The target is the splicing factor PWI from Botryosphaeriaceae: MKLLKSTKFPPEFEEKVDTTKVQMDIMKKWIATKIQQILENDDDMVVDFVYNLLDGERYPDPKKLQIALGGFLHEDAPRFVKEFWSLCLSAQSNKDTLGVPRELLEMKKDEMKQDKVRRIHPV

The starting binder is a nanobody, with both chains numbered sequentially: QVKLQESGGGLVQPGGSLRLSCASSVPLSSFNSHGWYRQAPGKQRELVAGIPSTGVTAYADSVKGRFTISRDDAKNTVFLQMNSLTTEDTAVYYCNAAKIRRGDNRYYWGQGTQVTVSS

The two are predicted to dock like this:
């Protein structure tokens, strides 16, 4: 990295997310939708890069994620990662939603209807 | 007129190593991302390793700890060091460079280089 700044991160980034407590298939769909909105296209290369950063990481690092995405999303990267992290923290702290952020409950309900019709692989 | 040329593929025994190179006809700083993809017969092309201009690398789960992506800006070349190869790594490997901007994503691909892992 050519420019490592003393970036002030949101205090939420100090809180750990245990991805075994989060339905990451739901989070991945949110990631894809949000990145494609930010980039104003249906590009999947940046999405796949983010998936590779997250896959196999039980305790992801949101600071690393924000730095990595700065080259793609520029000024939108901090806002994207802050929202992503807040959703993950919401999901893991709310046992009633079984790892789904409350903010995304309608998305999960719609996906469950599609799964009954098509049997889509969750990951 | 960007041109990417892969080299370094070939036949190797399981447990062996290969180093792939991707030479760029323009400076690597012209792009905000570089990567290696692979496609095995009957499978979809997958992103194996990525190195954006920020330098934070990411790897497909199946290759973490075995593969390393790197770049040499002075040589305009991106590398993929592949260690501990298995037959599951057999594929055509493509280097990729990208200029990713809001509303204008441009991708440049090499021709591909075959990697075959067989005893």
């Amino acid at each position: 990295m050519k420019l490592l700044k003393s970036t002030k991160f949101p205090p939420e980034f100090e809180e750990k997310v245990d991805t075994t407590k989060v339905q990451m298939d739901i989070m991945k769909k949110w990631i894809a939708t949000k990145i494609q909105q930010i980039l104003e296209n249906d590009d999947d290369m940046v999405v796949d890069f983010v998936y590779n950063l997250l896959d196999g990481e039980r305790y992801p690092d949101p600071k690393k994620l924000q730095i990595a995405l700065g080259g793609f999303l520029h000024e939108d990267a901090p806002r994207f990662v802050k929202e992503f992290w807040s959703l993950c923290l919401s999901a893991q702290s709310n046992k009633d939603t079984l790892g789904v952020p409350r903010e995304l409950l309608e998305m999960k309900k719609d996906e469950m209807k599609q799964d009954k019709v098509r049997r889509i692989h969750p990951v | 007129q960007v041109k990417l040329q892969e080299s370094g593929g070939g036949l190797v025994q399981p447990g062996g190593s290969l180093r792939l190179s991707c030479a760029s006809s323009v400076p690597l700083s012209s792009f905000n991302s570089h990567g290696w993809y692979r496609q095995a017969p009957g499978k979809q092309r997958e992103l194996v390793a990525g190195i954006p201009s920020t330098g934070v690398t990411a790897y497909a789960d199946s290759v973490k700890g075995r593969f390393t992506i790197s770049r040499d800006d002075a040589k305009n070349t991106v590398f993929l060091q592949m260690n501990s190869l298995t037959t599951e790594d057999t594929a055509v490997y493509y280097c990729n460079a990208a200029k990713i901007r809001r509303g204008d994503n441009r991708y440049y691909w090499g021709q591909g280089t075959q990697v075959t892992v067989s005893s």

All structures and changes in binding described here are computed predictions, not measurements.

The A58N mutant is predicted to lose affinity. In CDR2, A58 rests against target F49, N52 and L53. Asparagine keeps these neighbours and adds a hydrogen bond to N52, but the binder's framework L47 loses contact with target F49. The new bond may not repay the cost of putting an amide beside hydrophobic side chains. The starting sequence remains the working design.

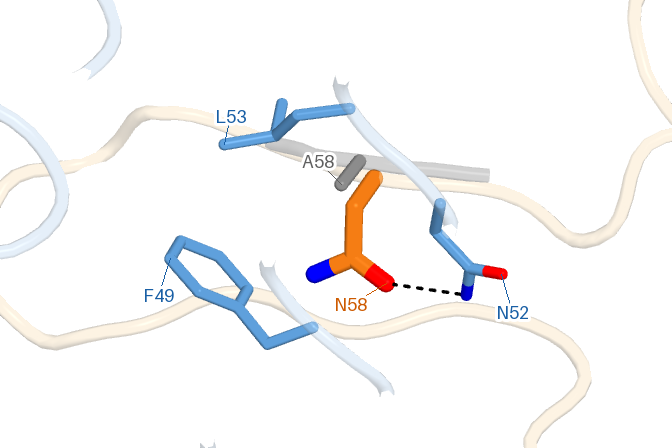
A58N, with the old side chain in gray, the new one in orange, and target F49, N52 and L53 in blue. The close-ups each come from a single predicted structure, whose polar contacts are dashed; the text follows the consensus of the predictions, so the two can differ.

For S53T, we'd expect binding on par with the working design's. This CDR2 serine only grazes target G71, and threonine makes no lasting contact, so the extra methyl seems to have little to act on. It is not kept.

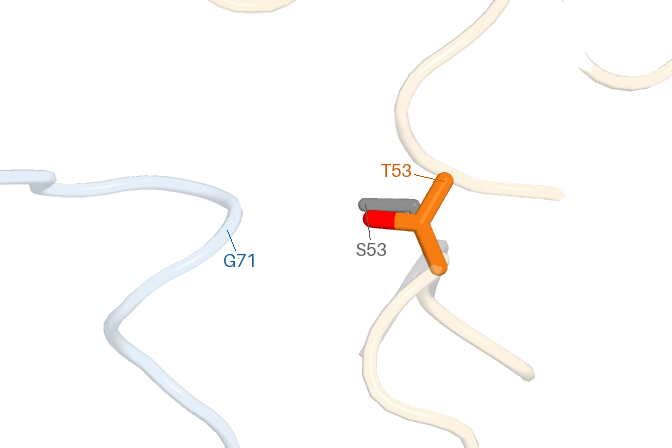
S53T beside target G71.

The N32S/H34M/Y107H replacements increase predicted affinity. In CDR1, residue 32 trades a hydrogen bond to the target's G71 backbone for packing against its F72, while residue 34 stays off the interface. In CDR3, histidine preserves tyrosine's hydrogen bond to target D43 and its contact with D43 and M45, and binder N105 gains a bond to that aspartate. No replacement can be credited alone, and all three enter the working design.

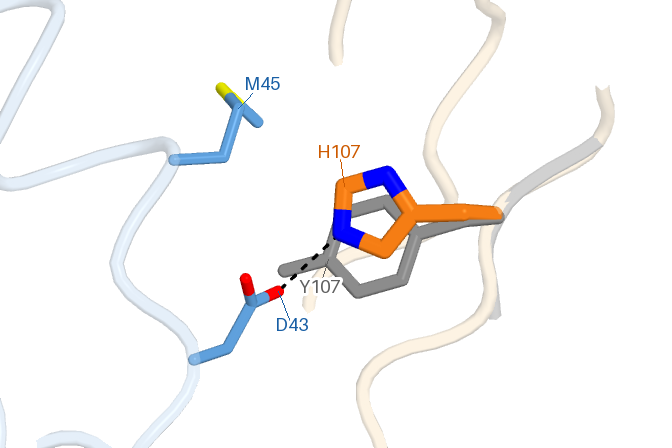
Y107H with target D43 and M45.

The P52T/V56I mutant loses affinity in the model. Both CDR2 residues extend their contacts, T52 to target A68 and I56 to target I67. In the framework, however, L47 leaves target D48, binder K64 loses its bond to the target's N52 backbone, and D61 approaches the like-charged target D55. Bulkier, branched side chains may gain local contact while unsettling the fit elsewhere.

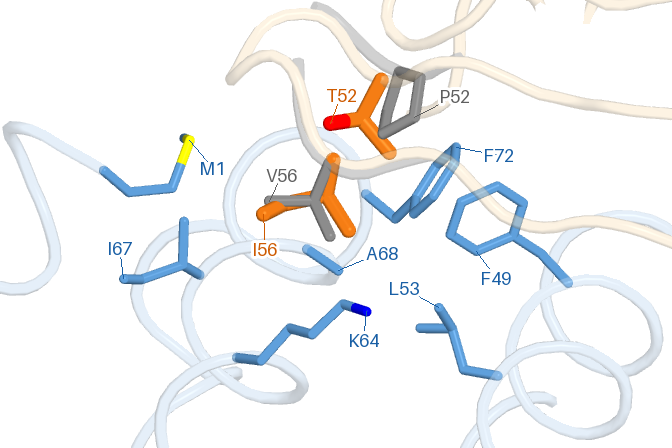
P52T/V56I among target F49, K64, I67, A68 and F72.

With S32N/Y59V/R102Y, we'd expect much weaker binding than the working design's. No reliable complex emerges, so only the old contacts guide us. Residue 32 reverts to its starting identity, and Y59 in CDR2 only brushed target N52. R102 in CDR3 formed salt bridges with target E40 and D76 and a hydrogen bond to the I38 backbone. Tyrosine cannot supply that charge, making it the likeliest cause.

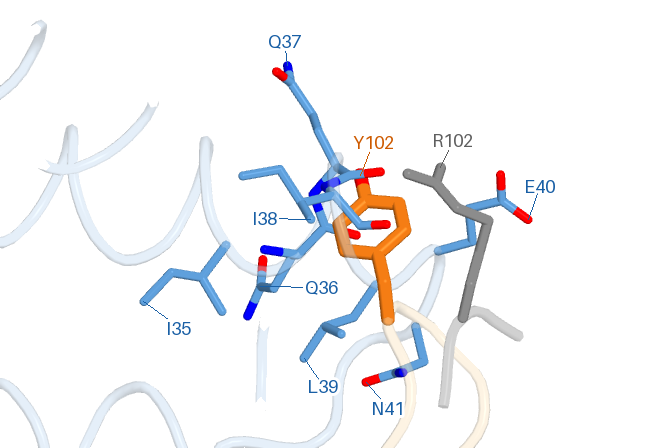
R102Y overlaid on the earlier design's pose, near target I38, L39 and E40.

The G50Y/T57A replacements in CDR2 sharply decrease predicted affinity. Tyrosine reaches target M45 and F49, where glycine hardly met F49, and residue 57 stays marginal to target L53. Meanwhile binder L47, A58 and N105 lose interactions with target D48, N52 and N41, respectively. These scattered losses suggest that the ring wedges the surfaces apart.

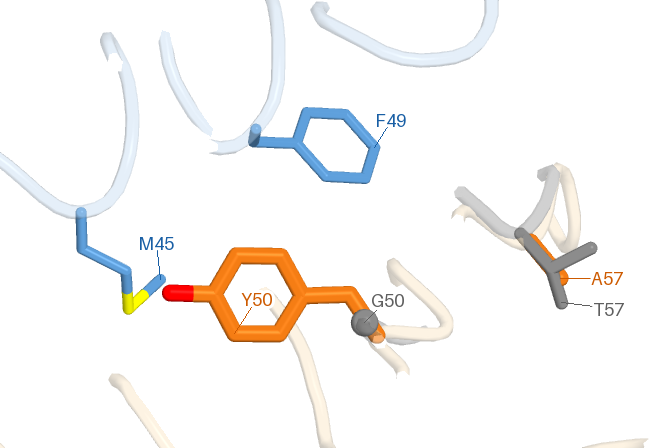
G50Y/T57A with target M45 and F49.

The P52W/V56R/Y59F mutant is predicted to lose affinity, and it docks differently. Binder residue 52 moves from target F49 and F72 to D43, M45 and V46, hydrogen bonding to D43. R56 gives up valine's packing against target K64 and A68 for glancing contacts elsewhere, and F59 skims target G71 and F72. The original arrangement probably cannot accommodate so much bulk in CDR2.

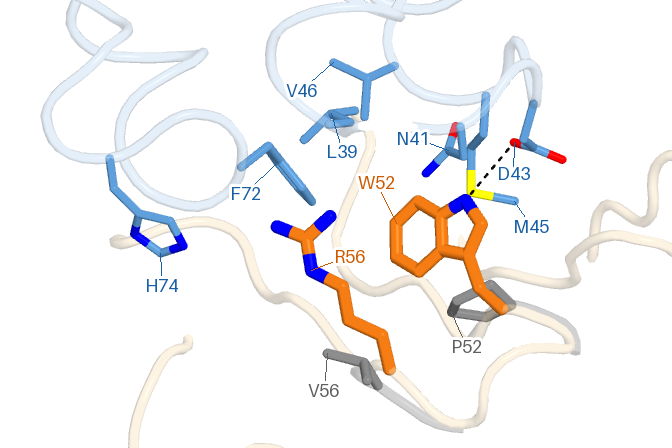
P52W/V56R near target L39, D43, M45, V46 and F72, with the old binder overlaid on the new pose.

For T54H/A58I/R101F, binding is expected to be far weaker, and the model cannot place the binder with confidence. T54 in CDR2 lay against target I67, and A58 against target F49, N52 and L53, whereas R101 in CDR3 was peripheral. Crowding at the two small CDR2 residues is plausible, though the effects cannot be separated.

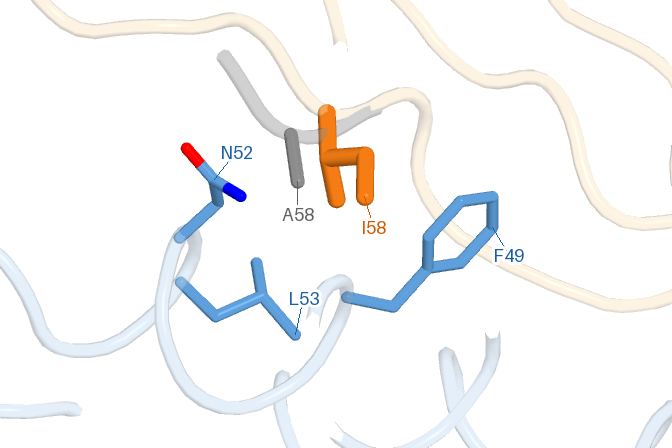
A58I with target F49, N52 and L53.

The G50S/T54I/I100E replacements greatly reduce predicted affinity and leave no dependable pose. I100 in CDR3 sat among target L39, M45, V46 and F72. Glutamate would bury a charge in that hydrophobic patch, close to acidic target residues. This is the strongest suspect, although the CDR2 replacements near target F49 and I67 may contribute.

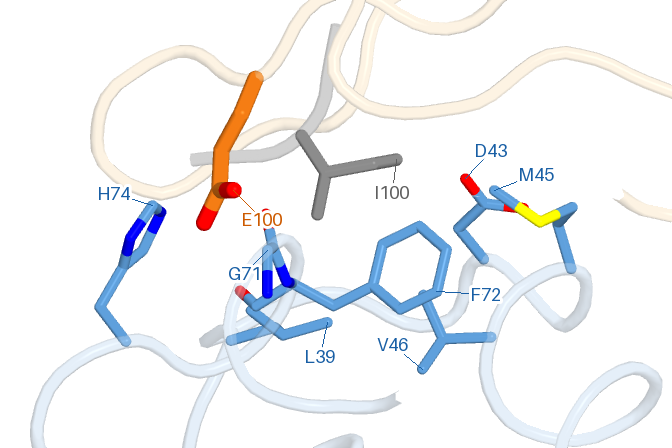
I100E overlaid on the earlier design's pose, among target L39, D43, M45, V46 and F72.

The S33G/P52Q mutant roughly keeps its predicted affinity. Glycine in CDR1 gives up serine's packing against target F72. Glutamine leaves target F49 but stays on F72 and hydrogen bonds to the A68 and G71 backbones. Binder L47 gains a backbone bond to target N52, while binder V56, I100 and N105 each lose an interaction. Gains and losses appear to cancel, and the pair is not adopted.

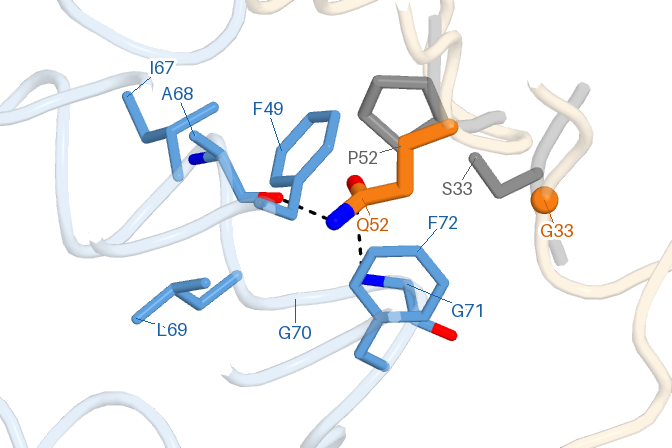
S33G/P52Q with target F49, A68, G71 and F72.

For Y59R/A98Y/R101K, we'd expect binding well below the working design's. The original residues made only light contact: Y59 with target N52, A98 in CDR3 with target M45, and R101 with target L39 and N41. The mutant has no trustworthy pose, so contacts do not explain the result, though tyrosine may lack room at 98.

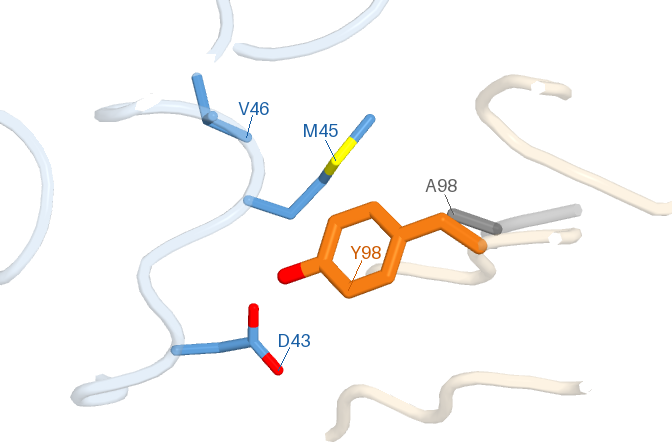
A98Y near target D43, M45 and V46.

The P52Y/V56I/A98W replacements cause a large drop in computed affinity, again without a settled complex. P52 fitted against target F49 and F72, V56 against target K64 and A68, and A98 lay near target M45. All three grow, and the two aromatic side chains probably overfill the space.

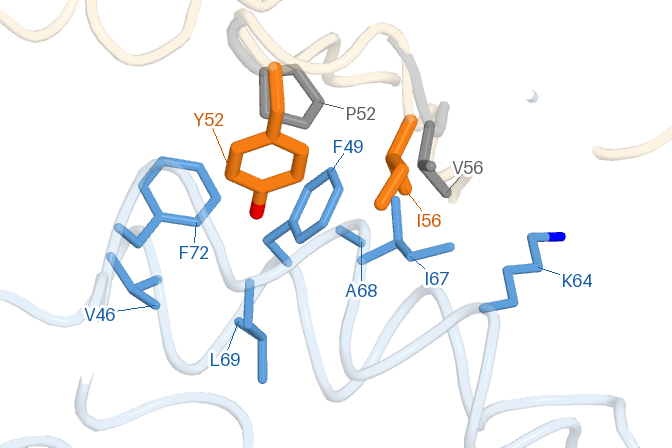
P52Y/V56I overlaid on the earlier design's pose, with target F49, K64, A68 and F72.

The P52A/D104S mutant gains predicted affinity and becomes the working design. Alanine retains proline's contacts with target F49 and F72 and adds A68, while binder T54 gains a hydrogen bond to the target's I67 backbone. Residue 104 in CDR3 has no stable contact before or after. Alanine may let CDR2 settle closer, and removing an aspartate may suit this acidic surface. Either could outweigh the new approach of binder D61 to target D55.

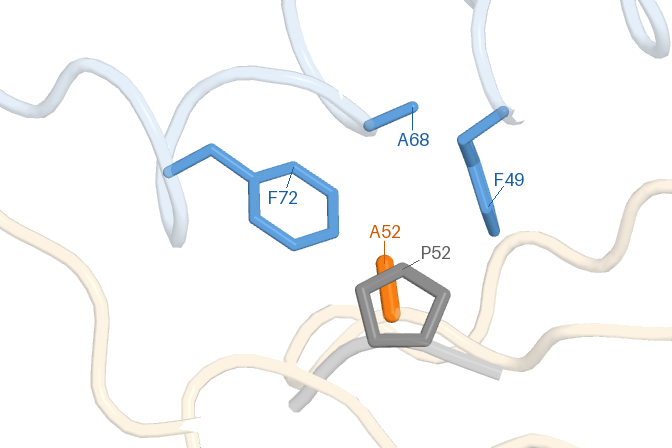
P52A with target F49, A68 and F72.

With S33T/I51T/R102K, we'd expect much weaker binding. Lysine keeps the salt bridge to target E40 but loses the one to D76, suggesting that arginine's reach and broad charged group matter. T33 adds contact with target M45, T51 in CDR2 remains marginal to target F49, and binder T54 loses its backbone bond to target I67. The two new threonines may therefore share responsibility.

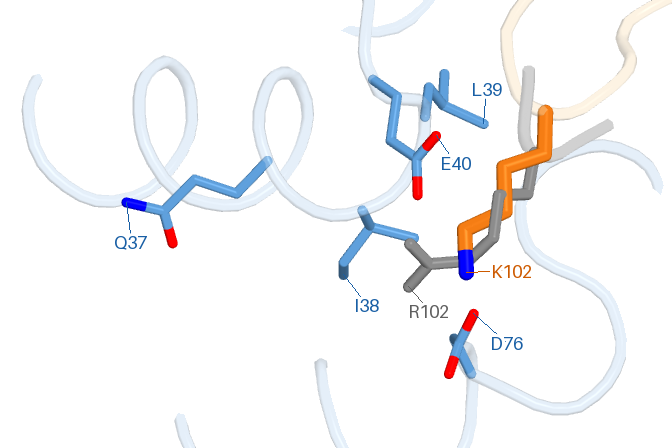
R102K with target I38, E40 and D76.

The A58N replacement, now in the updated working design, again decreases predicted affinity. Asparagine stays against target F49 and N52 but loses L53 and gains no hydrogen bond. Binder L47 also leaves target D48, and T54 loses its bond to target I67. The same outcome in two backgrounds suggests that this site suits a small, nonpolar residue.

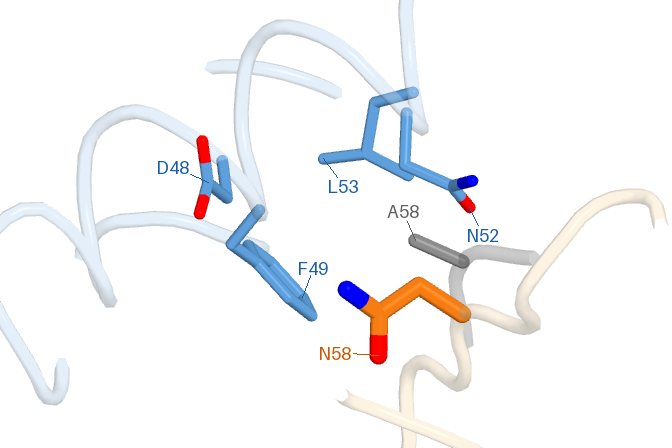
A58N with target D48, F49, N52 and L53.

The I51Y/V56F/R102Y mutant is predicted to lose a great deal of affinity, and its placement is uncertain. Tyrosine at 102 again removes the charge that paired with target E40 and D76. The new CDR2 rings could also crowd the loop, where I51 lay near target F49 and V56 against the target helix bearing K64 and A68.

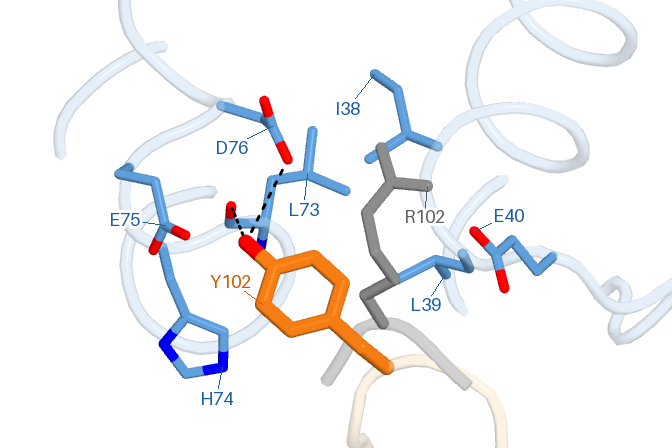
R102Y near target I38, E40 and D76.

For S33G alone, we'd expect stronger binding, and it joins the working design. Serine packed against target F72, whereas glycine only brushes F72 and M45. In exchange, the binder's L47 backbone hydrogen bonds to target N52, and N105 packs against target N41. Removing the side chain seems to let the wider interface seat better. Its earlier neutral result may reflect the accompanying P52Q or the different background.

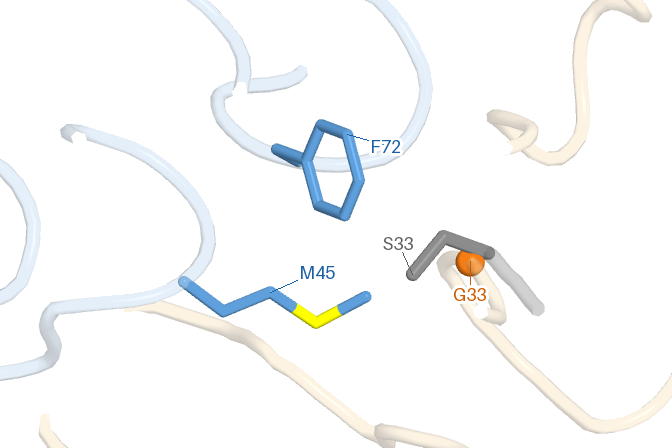
S33G beside target M45 and F72.

The V56N/N105F replacements strongly decrease predicted affinity, leave no convincing pose, and are dropped. V56 lay against target K64, I67 and A68, and N105 in CDR3 against target N41 and D43. Both replacements look mismatched, bringing an amide to a largely nonpolar contact and a hydrophobic ring to a polar loop.

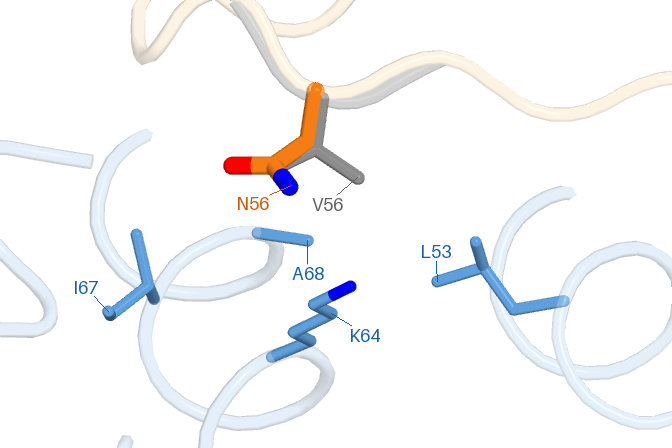
V56N with target L53, K64, I67 and A68.

The best design overall carries N32S/S33G/H34M/P52A/D104S/Y107H, has a confidently modelled interface, and is predicted to bind far better than the start: QVKLQESGGGLVQPGGSLRLSCASSVPLSSFSGMGWYRQAPGKQRELVAGIASTGVTAYADSVKGRFTISRDDAKNTVFLQMNSLTTEDTAVYYCNAAKIRRGSNRHYWGQGTQVTVSS

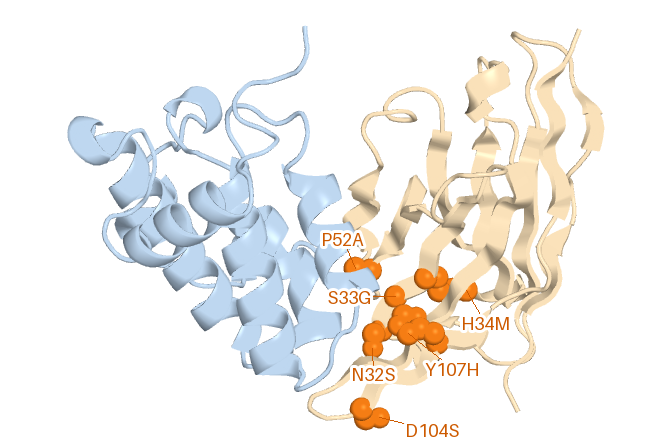
The final complex, with the target in pale blue, the binder in pale orange, and side chains that differ from the start as orange spheres.

Against this target, the predictions favor a compact binder surface over the helices bearing F49, A68 and F72. That means glycine at binder position 33 and alanine at 58, both supported by single replacements. Evidence from combined replacements also points to G50, A52, T54 and V56, with S32 meeting target G71 and F72. The framework extends the interface, with L47 against target D48 and F49, and binder K64 bonded to the target backbone at N52 and D55.

In CDR3, the predictions favor a hydrophobic I100 for the target's L39, V46 and F72 patch, and arginine at 102 to bridge target E40 and D76. The G103 backbone pairs with that of target L39, while polar N105 and H107 meet the target loop around N41 and D43.

The models argue against large aromatics at binder positions 50, 52 and 98, an amide at 58, a negative charge at 100, and loss of the arginine at 102, although only the amide was tested alone. Extra contacts at one residue often come with losses elsewhere, so the favored side chains are those that let the whole interface fit.